Editing an antibody Fv against TsaE

The target was the tRNA threonylcarbamoyladenosine biosynthesis protein TsaE: MSVRQELLLPDLAAMEAWGAQIAQNLRAGDVVALEGGLGAGKTTLARAIIRAMGHEGEVPSPSFAIIEVYDALPLPLVHADFYRLSHPAEAEELGLEDYRAGGVLLAEWPTHAGGFAHEAGCLSITLEFMEDGRRAIVEAGEDWLGRLPCL

The starting Fv, with its heavy (H:) and light (L:) chains each numbered sequentially: VH: QVQLQQSGPRLVRPSQTLSLTCAISGDSITTSGKLWSWIRQSPSRGLEWLGRTDVGGFKENYYAVSVKSRITVNPDTSRNQFTLQLNSVTPEDTALYYCAREVITDSDSLVVDYWGQGTLVTVSS VL: QSALTQPASVSGSPGQSITISCTGTSSNIGWGEYVSWYQQHPDKAPKVLLYDVSKRASGVSSRFSGSKSGNTASLTISGLQAEDQADYHCSSLGDGDALVFGGGTKLTVL

Co-folded model of the target and the binder:
Amino acid sequence: MSVRQELLLPDLAAMEAWGAQIAQNLRAGDVVALEGGLGAGKTTLARAIIRAMGHEGEVPSPSFAIIEVYDALPLPLVHADFYRLSHPAEAEELGLEDYRAGGVLLAEWPTHAGGFAHEAGCLSITLEFMEDGRRAIVEAGEDWLGRLPCL
Amino acid sequence: QVQLQQSGPRLVRPSQTLSLTCAISGDSITTSGKLWSWIRQSPSRGLEWLGRTDVGGFKENYYAVSVKSRITVNPDTSRNQFTLQLNSVTPEDTALYYCAREVITDSDSLVVDYWGQGTLVTVSS
Amino acid sequence: QSALTQPASVSGSPGQSITISCTGTSSNIGWGEYVSWYQQHPDKAPKVLLYDVSKRASGVSSRFSGSKSGNTASLTISGLQAEDQADYHCSSLGDGDALVFGGGTKLTVL
Repeated sequence: MSVRQELLLPDLAAMEAWGAQIAQNLRAGDVVALEGGLGAGKTTLARAIIRAMGHEGEVPSPSFAIIEVYDALPLPLVHADFYRLSHPAEAEELGLEDYRAGGVLLAEWPTHAGGFAHEAGCLSITLEFMEDGRRAIVEAGEDWLGRLPCL
Repeated sequence: QVQLQQSGPRLVRPSQTLSLTCAISGDSITTSGKLWSWIRQSPSRGLEWLGRTDVGGFKENYYAVSVKSRITVNPDTSRNQFTLQLNSVTPEDTALYYCAREVITDSDSLVVDYWGQGTLVTVSS
Repeated sequence: QSALTQPASVSGSPGQSITISCTGTSSNIGWGEYVSWYQQHPDKAPKVLLYDVSKRASGVSSRFSGSKSGNTASLTISGLQAEDQADYHCSSLGDGDALVFGGGTKLTVL
């Protein structure tokens, strides 16, 4: 059973605050699946999460490298951007399961890698443009019940 | 060196279909992370993005709302080219048409890094 | 109507610095959308100058710089030269990954 919530993100400060709330509730084995078009805020939210988990310094976009690893964090994290994949099997060929083991996966364009919504630990976030900022549509897997960030 | 060479008719009558071709050299239309688009320019509307195709990924074509019902962008991977079809044209479609390559930036945005030479298309009876 | 507003024209003398503005809204530039800048000489296709607000495209002089504050992105050209006389266009992403262009600014070098 999944839960669907919506929230409004009127500015970058709201996005960063929400990213911090997500970070506080992450566990090993979780996936944060980020959907939405280019420019909708997926990378912005991913950076907010990574910084809130304790990373200092640059957070390069993984769109070119496909996978960026943050294994020095207290909860290890992998940030991946699957936009450039042509087939889901390519994610397996990159060794995604080895990279995500024991930590958190932040996945942009998750359907290009076959999707993660079937996993109980998946928090699926769709970002949409609005007249006054962005809207987030959140669909949470079973393991997220009781730990979803409010509102 | 990437080059985009345009071809197609310069005069189209109202209600007909405008059809332009863009041939790509120095790159492949199937390269991942590259998107292939059409942009037009007129004195009254300036630069106007029309639509794109993303052959190198999973993506469906996307079209500007203003032309969505009339436009098709078609890749031809065997010839390394892509086409614009704009149906039911009117004199308001008179413009300088460019094909273009879009690249996804590190900030998950888009930039046009190569433009064709431009084709002035006049829609008149 | 364009979501990005540019002045129709600006002018400057050789050696001066000039700034061209690109003003959007809180839902695009003000929210955090990235802006690109294109130079277009008469009868030529546009060429990219800057992307991601301030990053210079390959081969672009350091005289061209970009910034963003609030709802406004700015292109600054220092040490103005005659060959800088051109039209300048800003762009950003809009709804559904559509590219949106500003109305363009004609720069005259006197």

All structures and outcomes here are computed predictions, untested by experiment.

Candidate 1. The edit L:W31F replaced a CDR-L1 tryptophan that hydrogen-bonded to the target's L9 backbone and lay against P10, D11, M15, G41, G133 and R134 (target residues carry no prefix). With this edit, predicted affinity rose, and the candidate became the parent, the design on which further edits were made. Phenylalanine kept D11, M15, G133 and R134, while H:D108 traded its links to G39 and K42 for hydrogen bonds to T43 and S61. A smaller ring apparently suited this patch, and the tryptophan's hydrogen bond seemed dispensable.

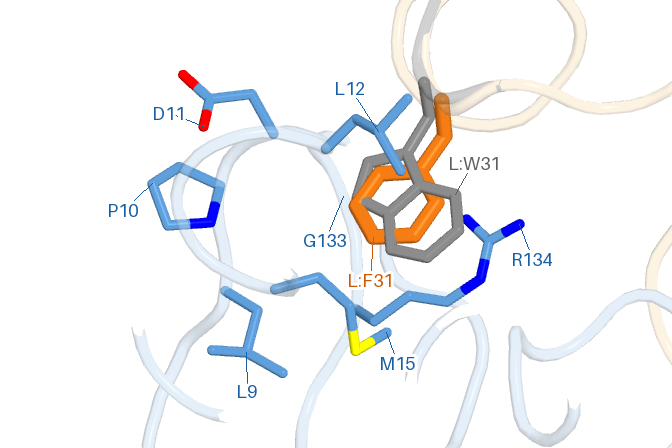
L:W31F near D11, M15 and R134, with the old side chain gray, the new one orange and target residues blue. Throughout, dashed lines are the polar contacts of just the one model drawn; a bond that most other predictions lack is treated as absent in the text.

Candidate 2. H:L35N in CDR-H1 was paired with L:G94F in CDR-L3; the leucine had only grazed Y83, and the glycine F129. When both were applied, binding was predicted to weaken, so the parent stayed. Asparagine remained at the fringe of Y83, phenylalanine found no lasting partner, and L:D97 lost its G37 contact and L38 hydrogen bond, although bonds formed elsewhere. Either edit may have disturbed the shape of its loop.

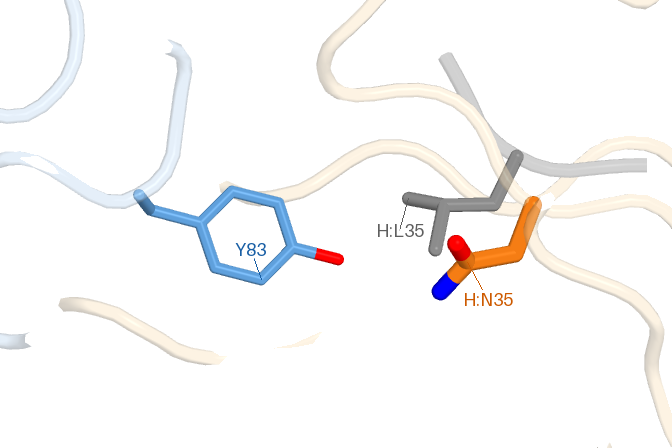
H:L35N beside the target's Y83.

Candidate 3. H:G33R put a long, positive side chain on a CDR-H1 glycine that brushed R84. The variant's modelled grip loosened, and it was set aside. Arginine did reach Y83, but placing its charge near R84, or giving up glycine's flexibility, may have cost more than that contact returned.

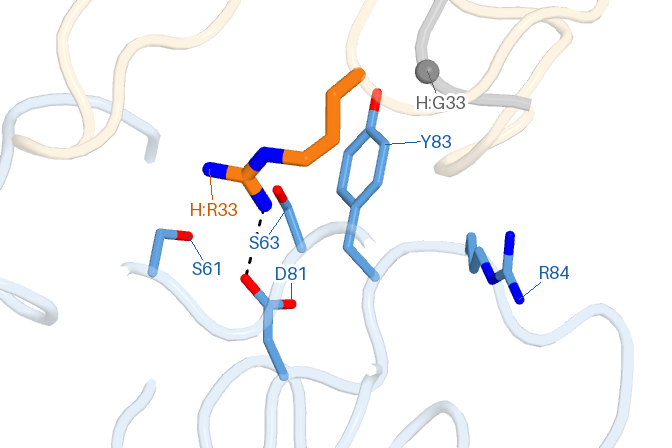
H:G33R with the target's D81, Y83 and R84.

Candidate 4. H:F58P changed a CDR-H2 phenylalanine that rested on L85, S86, H87, P88 and H112. This edit tended to leave predicted binding alone and was not kept. Proline sat against Y83, W109 and H112, so one patch of packing seemed to substitute for another.

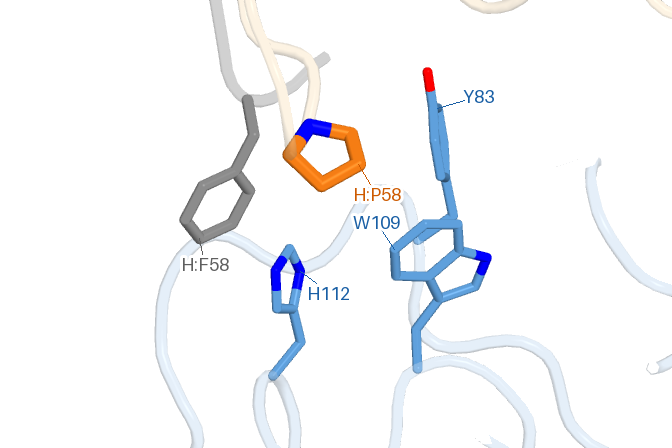
H:F58P near Y83, W109 and H112, with the old binder laid onto the new pose.

Candidate 5. H:I104R in CDR-H3 came with L:D95P in CDR-L3, replacing residues that touched Y83 and F129, respectively. With the pair, computed affinity rose, and both were carried forward. Arginine kept Y83, reached L38 and formed a salt bridge with D81, while proline stayed on F129. A positive charge plausibly suited the acidic strand residue, and a nonpolar ring the aromatic one, but neither edit was tested alone.

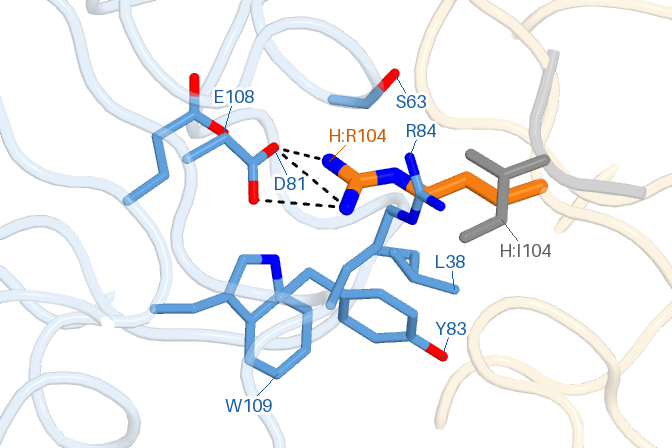
H:I104R among the target's L38, D81, Y83 and E108.

Candidate 6. H:D108Y replaced a CDR-H3 aspartate that hydrogen-bonded to T43 and S61 while sitting near the like charges of D81 and E108. Once it was applied, the modelled interaction weakened, and the parent kept its aspartate. Tyrosine lay against T43, S61, S63 and D81 and hydrogen-bonded to D81. Removing the charge repulsion was apparently not enough to offset a bulky ring in this polar site.

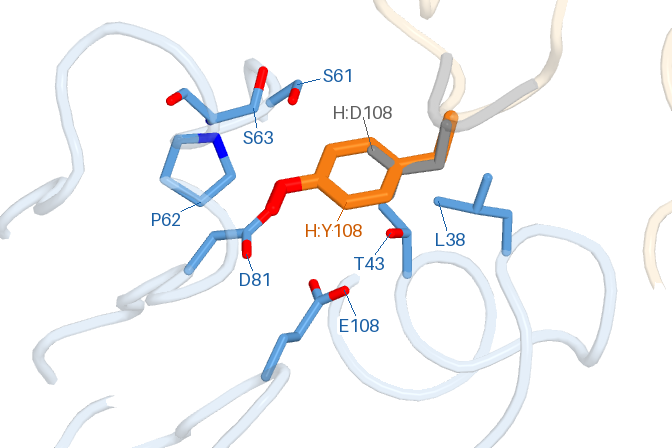
H:D108Y with the target's T43, S61, S63 and D81.

Candidate 7. L:L93I moved the branch point of a CDR-L3 leucine that leaned on the target's L38. The predicted grip neither tightened nor loosened, leaving the parent in place. Isoleucine still met L38, and H:D108 lost its hydrogen bond to S61. The two hydrophobic side chains looked interchangeable in this setting.

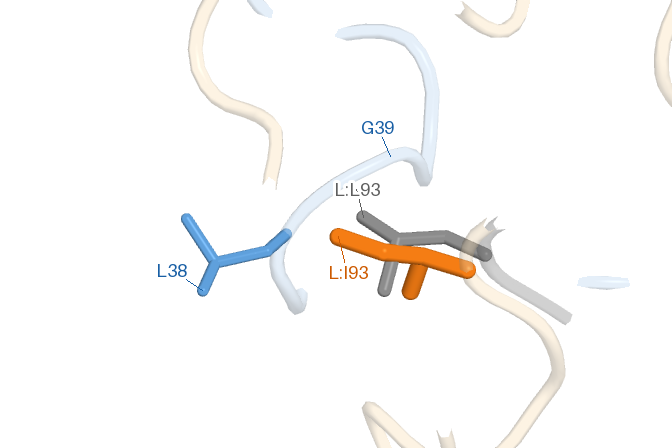
L:L93I beside the target's L38 and G39.

Candidate 8. Next came H:S32G, which removed a CDR-H1 side chain that made only glancing contact with R84 in the parent. It tended to leave computed binding where it was and was not adopted. Glycine had no consistent contact, suggesting that the serine had contributed little.

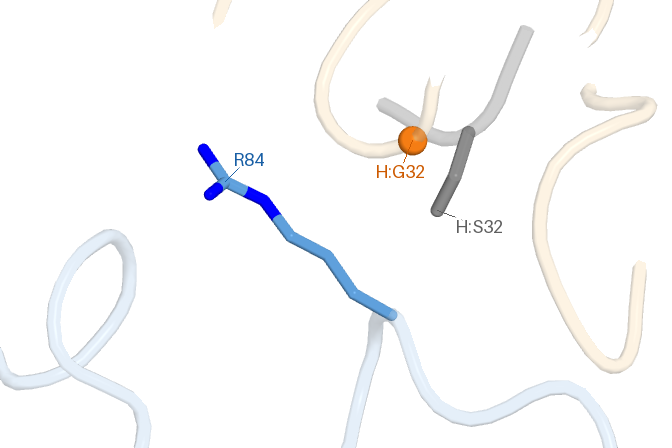
H:S32G beside the target's R84.

Candidate 9. L:F31E put an acid in place of the CDR-L1 ring nestled among D11, M15, G133 and R134. With this edit, predicted affinity fell sharply, and phenylalanine stayed. No reliable pose emerged, so the new contacts could not be read. Losing the aromatic packing and bringing a negative charge toward D11 were plausible causes.

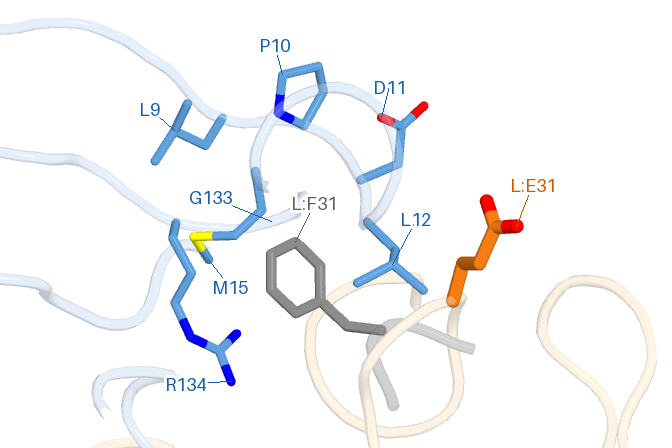
L:F31E with the target's D11, M15, G133 and R134.

Candidate 10. H:D108E lengthened the CDR-H3 acid that bonded to T43 and S61. When it was applied, binding was expected to persist about unchanged, and the parent stood. Glutamate touched both residues, kept the S61 hydrogen bond and remained near D81 and E108, while H:D106 picked up F64. The site seemed to tolerate a longer acid more readily than it had tyrosine.

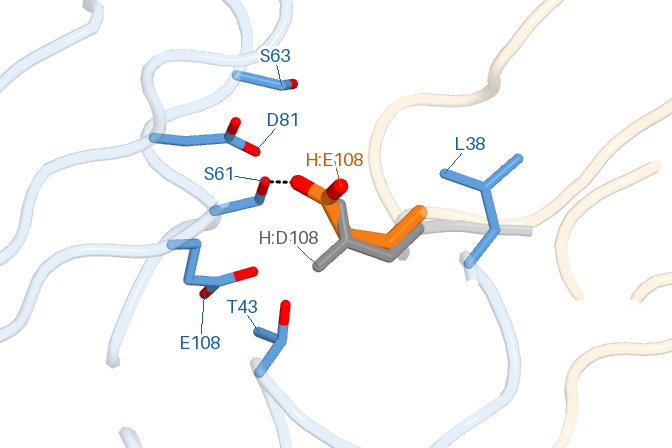
H:D108E near the target's T43, S61, D81 and E108.

Candidate 11. H:G56L added a hydrophobic side chain to a CDR-H2 glycine that skimmed S86. The variant's modelled grip was much the same, so the edit was dropped. Leucine also only skimmed S86, and L:S27 exchanged packing on D132 for a hydrogen bond to its backbone. The position probably lay too far toward the rim for added bulk to matter.

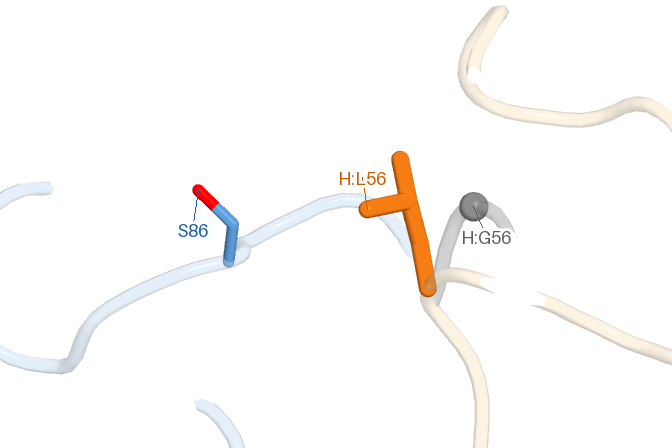
H:G56L beside the target's S86.

Candidate 12. H:F58T placed a small, polar residue at the CDR-H2 position where phenylalanine now touched L85, S86 and H112. This edit tended to improve predicted binding and gave the new parent. Threonine left those residues and settled against W109. Proline had also reached W109 without a gain, in an earlier parent, so that contact alone did not explain the result.

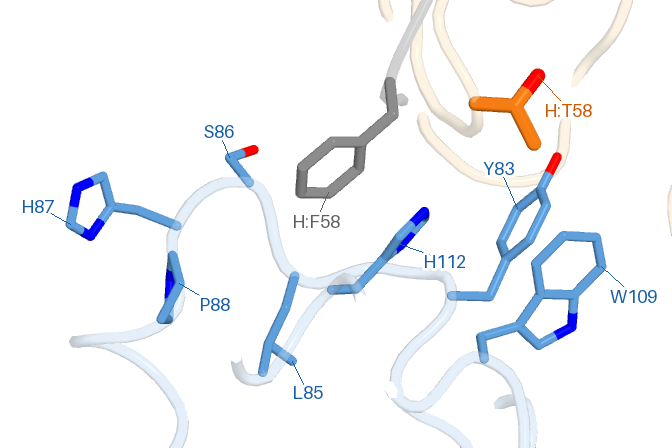
H:F58T with the target's L85, S86, W109 and H112.

Candidate 13. H:L110V in CDR-H3 was combined with L:L93I in CDR-L3; both leucines touched the target's L38, and the light-chain one also met G39. With the two edits, computed affinity rose, and both entered the parent. Isoleucine held L38, while valine drew back from it and H:R104 let go of it. H:D108 gained a backbone hydrogen bond to G39 and lost its bond to T43, and the H:D106 backbone switched its bond from S61 to R47. The smaller valine may have let CDR-H3 resettle. L:L93I had been neutral in an earlier parent, but H:L110V was never tried alone, so the gain belonged to the pair.

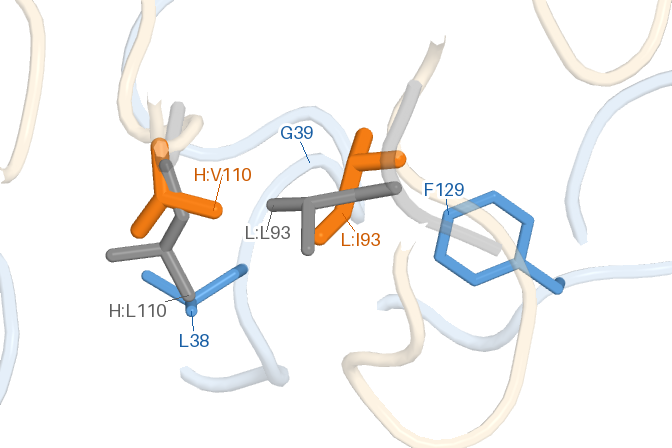
L:L93I and H:L110V around the target's L38, G39 and F129.

Candidate 14. H:T58N and L:P95S changed the CDR-H2 threonine on W109 and the CDR-L3 proline on F129. When both were applied, the predicted interaction weakened, and neither was kept. Both contacts survived, and asparagine added a hydrogen bond to H112, though L:F31 lost touch with the target's L12. The local contacts did not explain the decline; losing proline's rigidity or threonine's branched shape may have mattered.

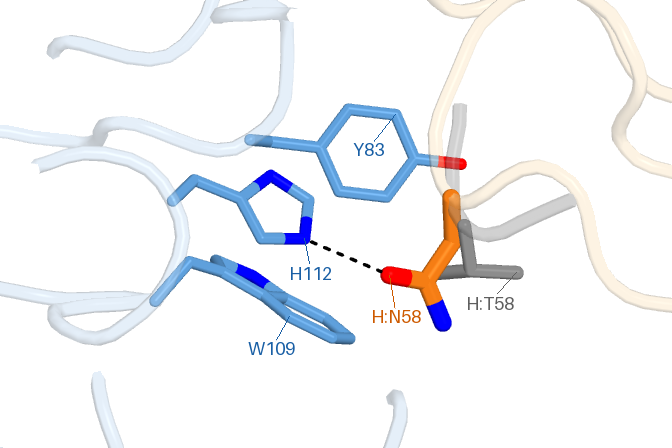
H:T58N near the target's Y83, W109 and H112.

The best design overall was candidate 13, carrying H:F58T, H:I104R, H:L110V, L:W31F, L:L93I and L:D95P. It was predicted to bind far better than the start, with a confidently modelled interface.

Its sequence: VH: QVQLQQSGPRLVRPSQTLSLTCAISGDSITTSGKLWSWIRQSPSRGLEWLGRTDVGGTKENYYAVSVKSRITVNPDTSRNQFTLQLNSVTPEDTALYYCAREVRTDSDSVVVDYWGQGTLVTVSS VL: QSALTQPASVSGSPGQSITISCTGTSSNIGFGEYVSWYQQHPDKAPKVLLYDVSKRASGVSSRFSGSKSGNTASLTISGLQAEDQADYHCSSIGPGDALVFGGGTKLTVL

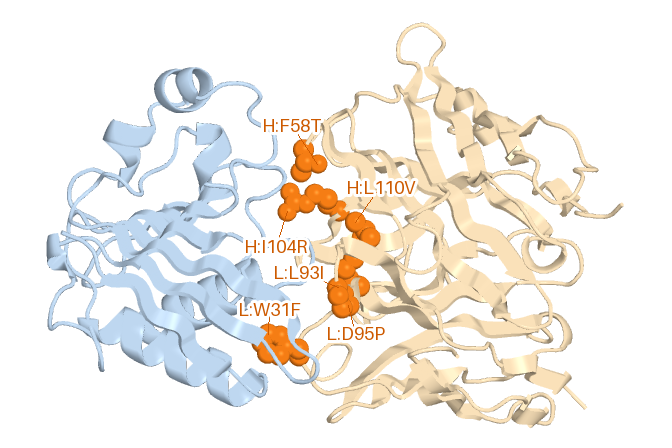
The final complex, with the target pale blue, the binder pale orange and side chains that differ from the start as orange spheres.

Against TsaE, the predictions favored an aromatic ring at L:31, phenylalanine over tryptophan, on the patch formed by D11, M15, G133 and R134. They favored arginine at H:104, bridging to D81, together with proline at L:95 on F129, and threonine at H:58 against W109. Around the target's L38, they preferred isoleucine at L:93 paired with a compact valine at H:110, while H:108 accepted either acid. The unedited H:D54 on Y83, L:S27 on D132 and R134, L:Y34 on G39 and L:D97 on G37 and L38 also supported the modelled interface.

Above all, the predictions argued against glutamate at L:31. They also disfavored tyrosine at H:108, arginine at H:33, and the pairs H:L35N with L:G94F and H:T58N with L:P95S. Adding bulk at glycines that only brushed the target brought no predicted gain.